The target is an anti-sigma factor antagonist from Mycobacteriales: MSVAENSTDSFRVDTELQNGAAILTVVGELDLATAPILQDAVDAVRGEATEALVVDLTGVEFLASAGMTVLVQSHQSVPDGVVFSVVATGAATARPLQLVGLDETFPIHASRQDALAATGDARRSDFA

The starting binder is a nanobody, numbered sequentially rather than by an antibody scheme: EVQLVESGGGVVQPGGSLRLSCAASGFTISDYNLYWYRQAAGIERELIASIIFGLFLLYVDSVKGRFTISRDNSENTMYLQMNSLRAEDTGLYYCAARNIDPFVPDSYRRYWGQGTLVTVSS

A model of the two together, with the target as the first chain:
Amino acid sequence: MSVAENSTDSFRVDTELQNGAAILTVVGELDLATAPILQDAVDAVRGEATEALVVDLTGVEFLASAGMTVLVQSHQSVPDGVVFSVVATGAATARPLQLVGLDETFPIHASRQDALAATGDARRSDFA
Amino acid sequence: EVQLVESGGGVVQPGGSLRLSCAASGFTISDYNLYWYRQAAGIERELIASIIFGLFLLYVDSVKGRFTISRDNSENTMYLQMNSLRAEDTGLYYCAARNIDPFVPDSYRRYWGQGTLVTVSS
Repeated sequence: MSVAENSTDSFRVDTELQNGAAILTVVGELDLATAPILQDAVDAVRGEATEALVVDLTGVEFLASAGMTVLVQSHQSVPDGVVFSVVATGAATARPLQLVGLDETFPIHASRQDALAATGDARRSDFA
Repeated sequence: EVQLVESGGGVVQPGGSLRLSCAASGFTISDYNLYWYRQAAGIERELIASIIFGLFLLYVDSVKGRFTISRDNSENTMYLQMNSLRAEDTGLYYCAARNIDPFVPDSYRRYWGQGTLVTVSS
């Protein structure tokens, strides 16, 4: 068994599929060193996300511009009909995203539950 | 003092083209996320195009394929090329900028131009 996730301690991306949504849960610091790990996870799951791709940043302690770059790339890469959204709260994640204006580019929700509920609504019909 | 000054608005027939310019002073546009907004009568101002992190060109669906955002760092100016204009594109067009770095004090401000009017009519 090679050296695994324990040697990369403090950063990981967990993937789960739920009702056609791919949910990537990110834990640790999302910066220049770790952003490629998130990009690889997005790439690996994108074909399986038939309804939504949700990136959950609630476990992220620090979000650098390299991490935001992966979020923008992920948003641009999802097929039509797949909803991209982010779960983020607080000063380490939601605030920096708002300051760069990414909340006007893709939805940012306060919880995973909200993100998944909004996905169902968006797929069924448009509403204000 | 930071200023954004739009120009290039005017009256044009449907199917026509206009190029909007937004000249920046008081900051270097390569350090900023750059935006074009429009506001039609009775509607809230909407983001229509942006340059994010100096790299990503983003558009709303209603302008995709017709509008192109760009910049010229040597002239400290950004542009919006608008082709295949329609009556529903009529409105006031604003440029805006916000520091790429969300952790500097300047990032708390979004800088706005005064707006330039585009009228698409027969």

The site is mostly helical. Target Met68, Val72, Pro96, Leu99, Val100 and Leu102 form a hydrophobic patch, bordered by Thr69, Gln73, Gln76 and the acidic Glu104. The nanobody covers it with Phe53, Phe56 and Leu58 from CDR2 and Pro102 and Phe103 from CDR3, while its Tyr37 and Arg110 make a hydrogen bond and a salt bridge to target Glu104.

Every structure and outcome here reflects a computational model's assessment of the interface, and none comes from an experiment. Each variant is compared with the parent sequence, meaning the best design up to that point.

With Phe53→Glu/Arg110→Leu, predicted affinity is far lower. In the parent, binder Phe53 lies against target Met68, Thr69, Val100 and Leu102, and binder Arg110 pairs with target Glu104. The variant cannot be placed reliably on the target. Burying an acid in a greasy patch and removing a salt bridge could both be costly, but their effects cannot be separated here.

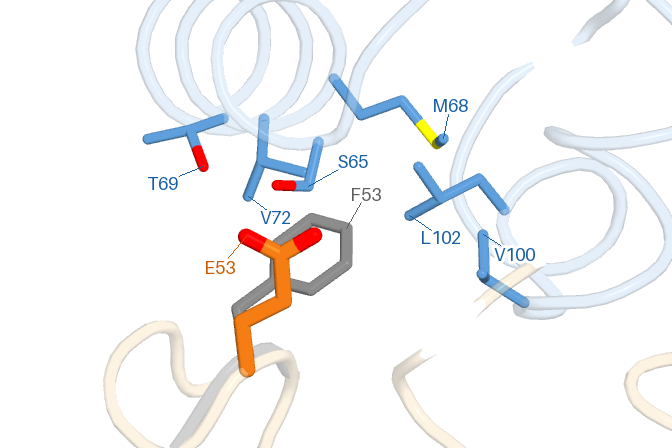
Phe53→Glu laid onto the parent's pose, with the old side chain gray, the new one orange and target residues, including Met68, Val100 and Leu102, blue. Only one of the repeated predictions is pictured each time, with dashes for its possible hydrogen bonds; some don't hold up in repeat predictions, and the text doesn't count them.

Leu58→Gln/Ile100→Tyr is expected to reduce affinity. Binder Leu58 rests on target Val72, Gln76 and Thr105, whereas Ile100 in CDR3 only grazes target Val100. No dependable pose emerges for the variant. Added polarity at 58 or added bulk at 100 might be responsible, and neither mutation is kept.

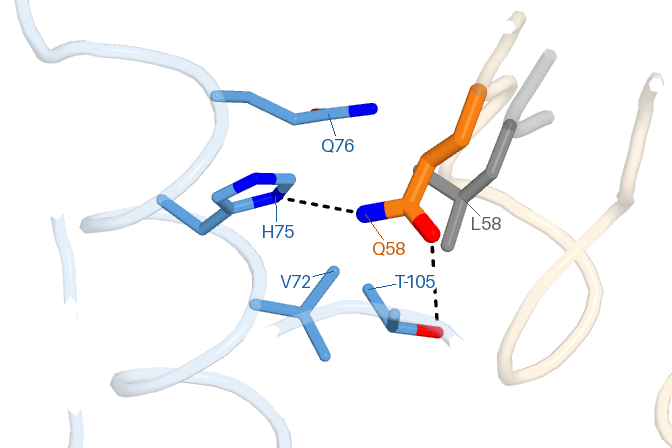
Leu58→Gln beside target Val72, His75, Gln76 and Thr105.

Pro102→Ile improves the modelled interface, and the variant becomes the parent sequence. The CDR3 proline touches target Met68, Pro96, Leu99 and Val100, of which isoleucine keeps only Pro96 and Leu99. Elsewhere, binder Ile52 gains target Val100, binder Phe53 trades target Thr69 for Ser65, and binder Phe103 leaves target Pro96. Since position 102 itself gains no partner, the benefit may come from releasing proline's backbone constraint while keeping a hydrophobic side chain.

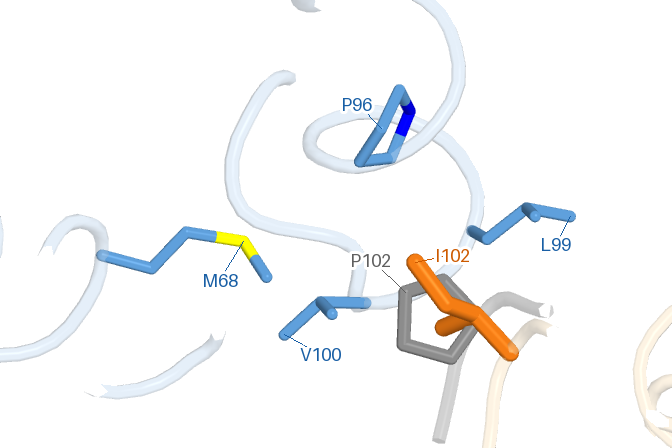
Pro102→Ile with target Met68, Pro96, Leu99 and Val100.

After Phe56→Leu, predicted affinity is essentially unchanged. Leucine preserves this CDR2 position's contacts with target Thr69 and Val72 but no longer reaches Gln73, and nearby binder Leu58 shifts from target Gln76 to Thr105. An aromatic ring therefore seems optional here if another sizeable hydrophobic group replaces it. The parent retains phenylalanine.

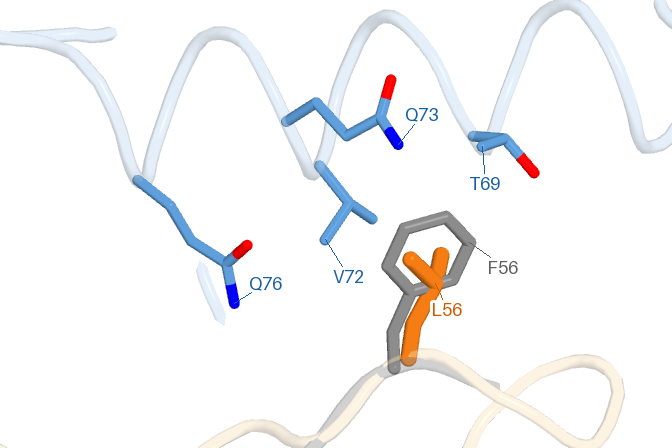
Phe56→Leu against target Thr69, Val72, Gln73 and Gln76.

Asn33→Glu/Arg110→Gln makes the modelled interface deteriorate sharply. Asn33, in CDR1, only brushes target Val100 in the parent, while binder Arg110 supplies the positive partner for target Glu104. The variant has no trustworthy pose. Both mutations make the binder more negative, which plausibly suits this acidic edge poorly, though neither can be blamed alone.

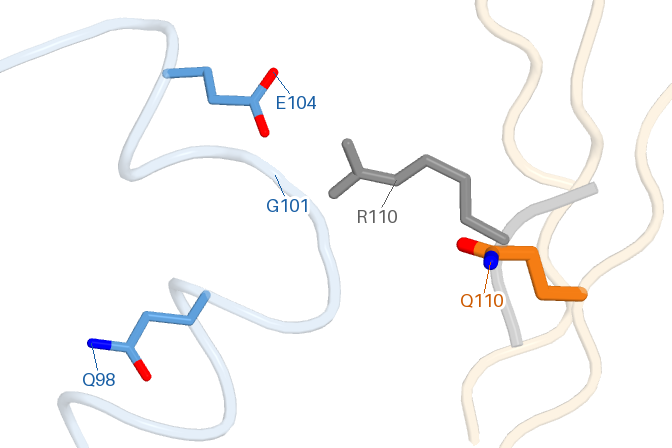
Arg110→Gln near target Gln98, Gly101 and Glu104.

For Ile52→Ala, predicted affinity is much lower. This CDR2 isoleucine leans on target Val100, and with alanine the binding geometry becomes uncertain. Trimming a branched side chain to a methyl group may leave a gap at the interface or remove support for the loop that carries binder Phe53.

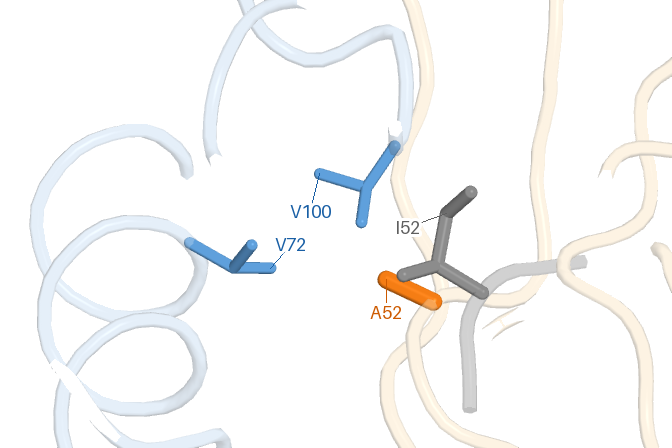
Ile52→Ala with target Val72 and Val100.

Leu58→His is expected to reduce affinity greatly. The parent's leucine sits against target Val72 and Gln76, but the histidine variant yields no convincing arrangement. A flat, polar ring is probably a poor substitute for an aliphatic group beside valine. That reading also fits the earlier variant with glutamine here, although it carries a second mutation.

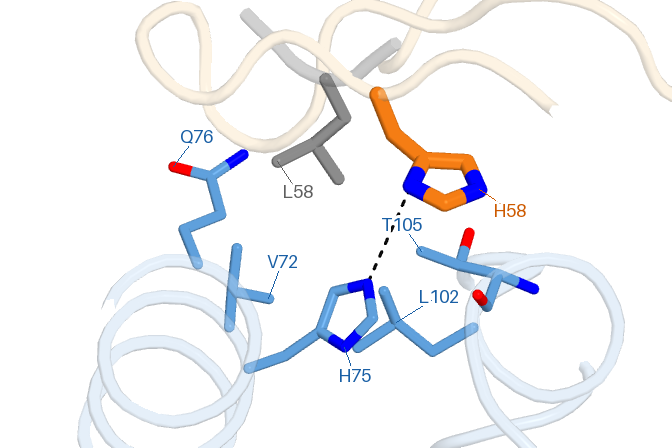
Leu58→His among target Val72, His75, Gln76, Leu102 and Thr105.

With Phe103→Val, the modelled interface deteriorates. The CDR3 phenylalanine meets target Phe62, whereas valine makes no lasting contact with the target. Both side chains are hydrophobic, so the loss is more likely one of reach or of ring-to-ring packing.

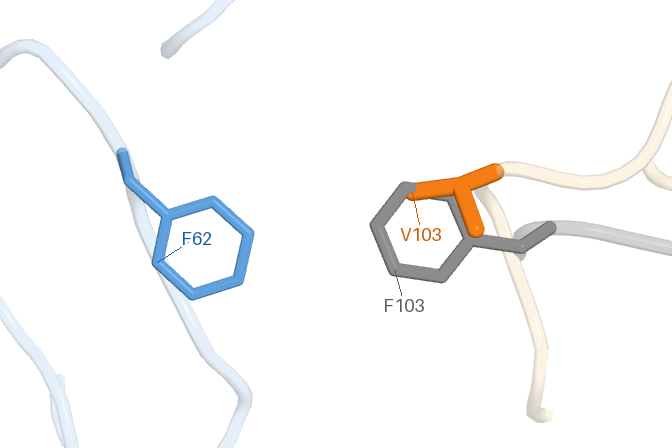
Phe103→Val next to target Phe62.

Tyr108→Arg gives higher predicted affinity and joins Ile102 in the parent sequence. The CDR3 tyrosine only skims target Arg95 and Leu99, and arginine has no consistent target partner. Binder Ile52 and Phe53 also lose their respective contacts with target Val100 and Ser65. The contacts do not explain this gain.

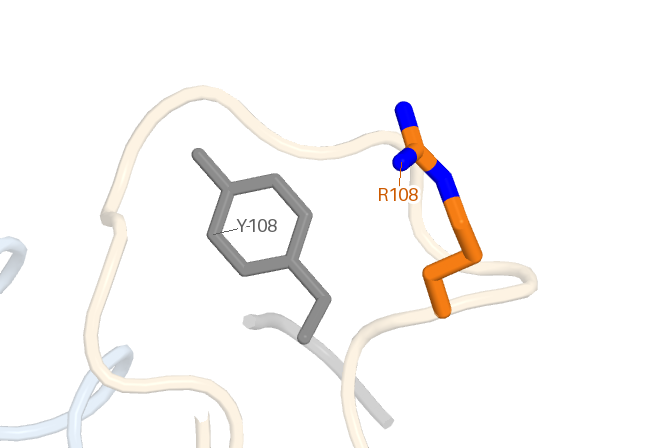
Tyr108→Arg, with the old binder laid onto the new pose and no target residue close enough to draw.

Phe53→Tyr lowers predicted affinity steeply. In the current parent, this CDR2 ring nestles among target Met68, Thr69, Val72, Val100 and Leu102, and tyrosine retains only Met68 and Val72. The sole chemical difference is a hydroxyl group, which needs room and a hydrogen-bond partner when buried. The pocket appears to disfavor polar groups, consistent with the earlier variant containing glutamate here.

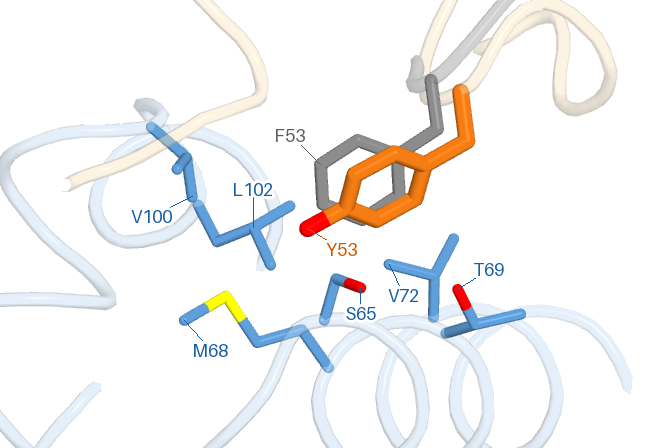
Phe53→Tyr with target Ser65, Met68, Thr69, Val72, Val100 and Leu102.

Under Arg98→Thr, the modelled interface deteriorates badly. This CDR3 arginine hydrogen-bonds to the backbone of target Gln98, lies against Gly101 and forms a salt bridge with Asp103. Threonine makes only glancing contact with target Leu99 and Val100. Some packing appears elsewhere, but binder Leu57 loses its backbone hydrogen bond to target Gln76, and binder Ile102 loses target Leu99. A short, neutral side chain apparently cannot replace arginine's reach and charge.

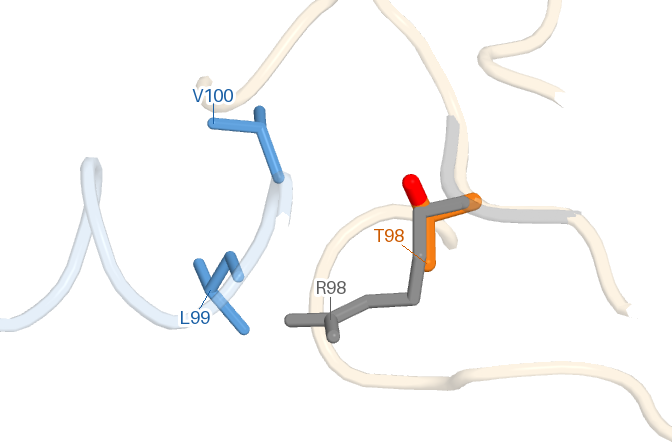
Arg98→Thr near target Leu99 and Val100, with the old binder laid onto the new pose.

Phe56→Pro is expected to cause a large drop in affinity. The parent's ring spans target Thr69, Val72, Gln73 and Gln76, and the variant cannot be positioned with confidence. Because leucine is tolerated here, losing aromaticity is unlikely to be the main problem. Proline offers less reach and may distort CDR2.

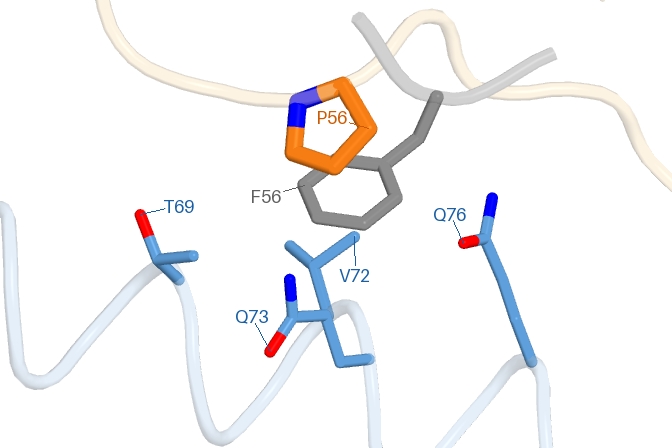
Phe56→Pro facing target Thr69, Val72, Gln73 and Gln76.

With Phe56→Asn, predicted affinity is again far lower. Asparagine still touches target Val72 and makes a hydrogen bond to Gln73, but gives up Thr69 and Gln76. Binder Arg98 also picks up target Val100. Taken together, the substitutions at 56 suggest that hydrophobic coverage of this helix is worth more than a new hydrogen bond.

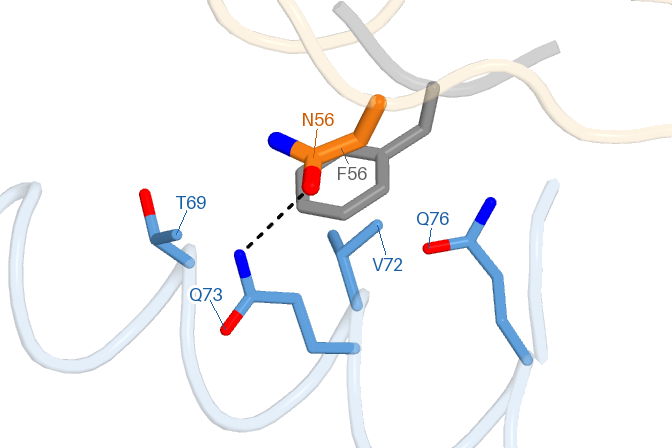
Phe56→Asn alongside target Thr69, Val72, Gln73 and Gln76.

Leu58→Ile/Ile102→Val leaves the modelled interface about as good as before. Binder Leu58 makes only light contacts in this parent, and isoleucine there settles against target Thr105. Valine at 102 keeps target Leu99 but loses Pro96, while binder Ile52 regains target Val100. These conservative aliphatic swaps seem tolerated, though opposing effects could cancel. Neither is carried forward.

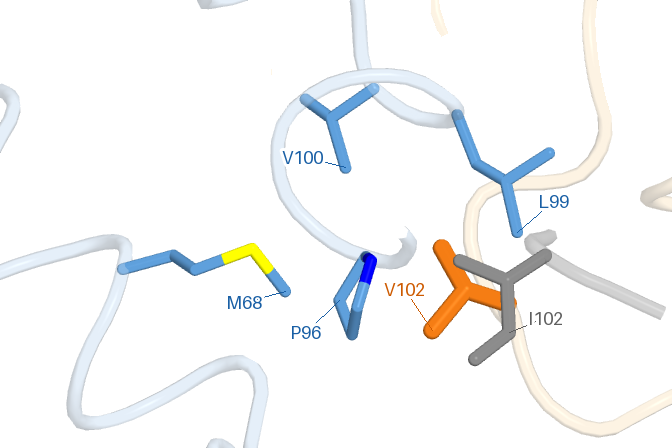
Ile102→Val with target Met68, Pro96, Leu99 and Val100.

Tyr35→Asn/Asn99→Ala is expected to enhance affinity substantially, and both mutations are kept. In CDR1, Tyr35 hydrogen-bonds to the backbone of target Gly101, whereas asparagine has no persistent target contact. Position 99 in CDR3 just brushes target Leu99 and Val100 both before and after.

The new contacts lie elsewhere, on the target's C-terminal tail: binder Ser50 meets target Phe127, and binder Leu58 meets target Phe127 and Ala128. Smaller side chains may let the partners settle in a way that accommodates the tail, but that is an inference, and neither mutation can take the credit alone.

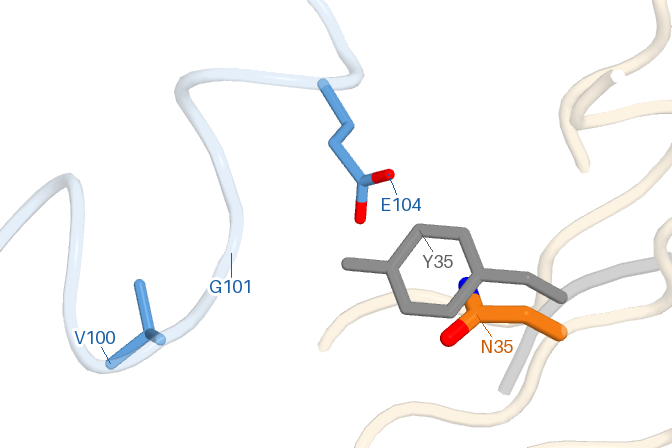
Tyr35→Asn near target Val100, Gly101 and Glu104.

The best design overall carries Tyr35→Asn/Asn99→Ala/Pro102→Ile/Tyr108→Arg: EVQLVESGGGVVQPGGSLRLSCAASGFTISDYNLNWYRQAAGIERELIASIIFGLFLLYVDSVKGRFTISRDNSENTMYLQMNSLRAEDTGLYYCAARAIDIFVPDSRRRYWGQGTLVTVSS

Its predicted affinity is far higher than the starting binder's, and its interface is modelled with confidence.

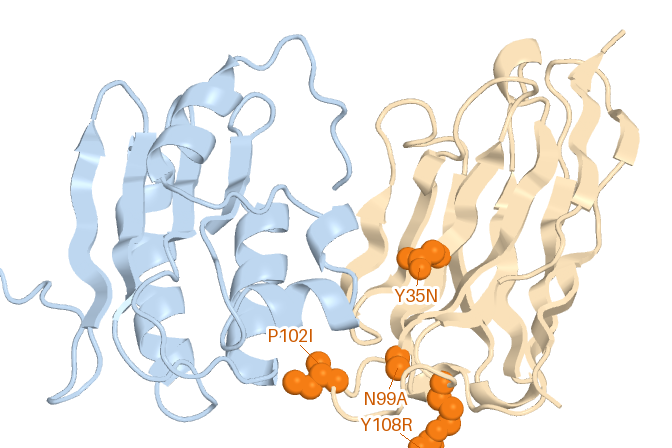
The final complex, with the target pale blue, the binder pale orange and side chains that differ from the start as orange spheres.

The predictions favor a binder with a hydrophobic center. It has phenylalanine at 53 for the pocket around target Met68 and Leu102, phenylalanine or leucine at 56 over target Thr69 and Val72, and aliphatic side chains at 58 and 102. Binder Ile52 and Phe103 are worth keeping at full size, even though neither is a prominent contact in the final model.

Around that center, the favored design keeps its Arg98 beside target Val100 and Gly101, and its Tyr37 and Arg110 on target Glu104, although Tyr37 is never varied and Arg110 never alone. The smaller pair Asn35 and Ala99 goes with engagement of the target's tail, held by binder Leu47, Ser50 and Leu58 and by hydrogen bonds from binder Tyr59, Asp61 and Lys64 to the tail's backbone. The predictions argue against polar groups at binder positions 53, 56 and 58, proline at 56, shortened side chains at 52, 98 and 103, and combinations that remove the positive charge at 110.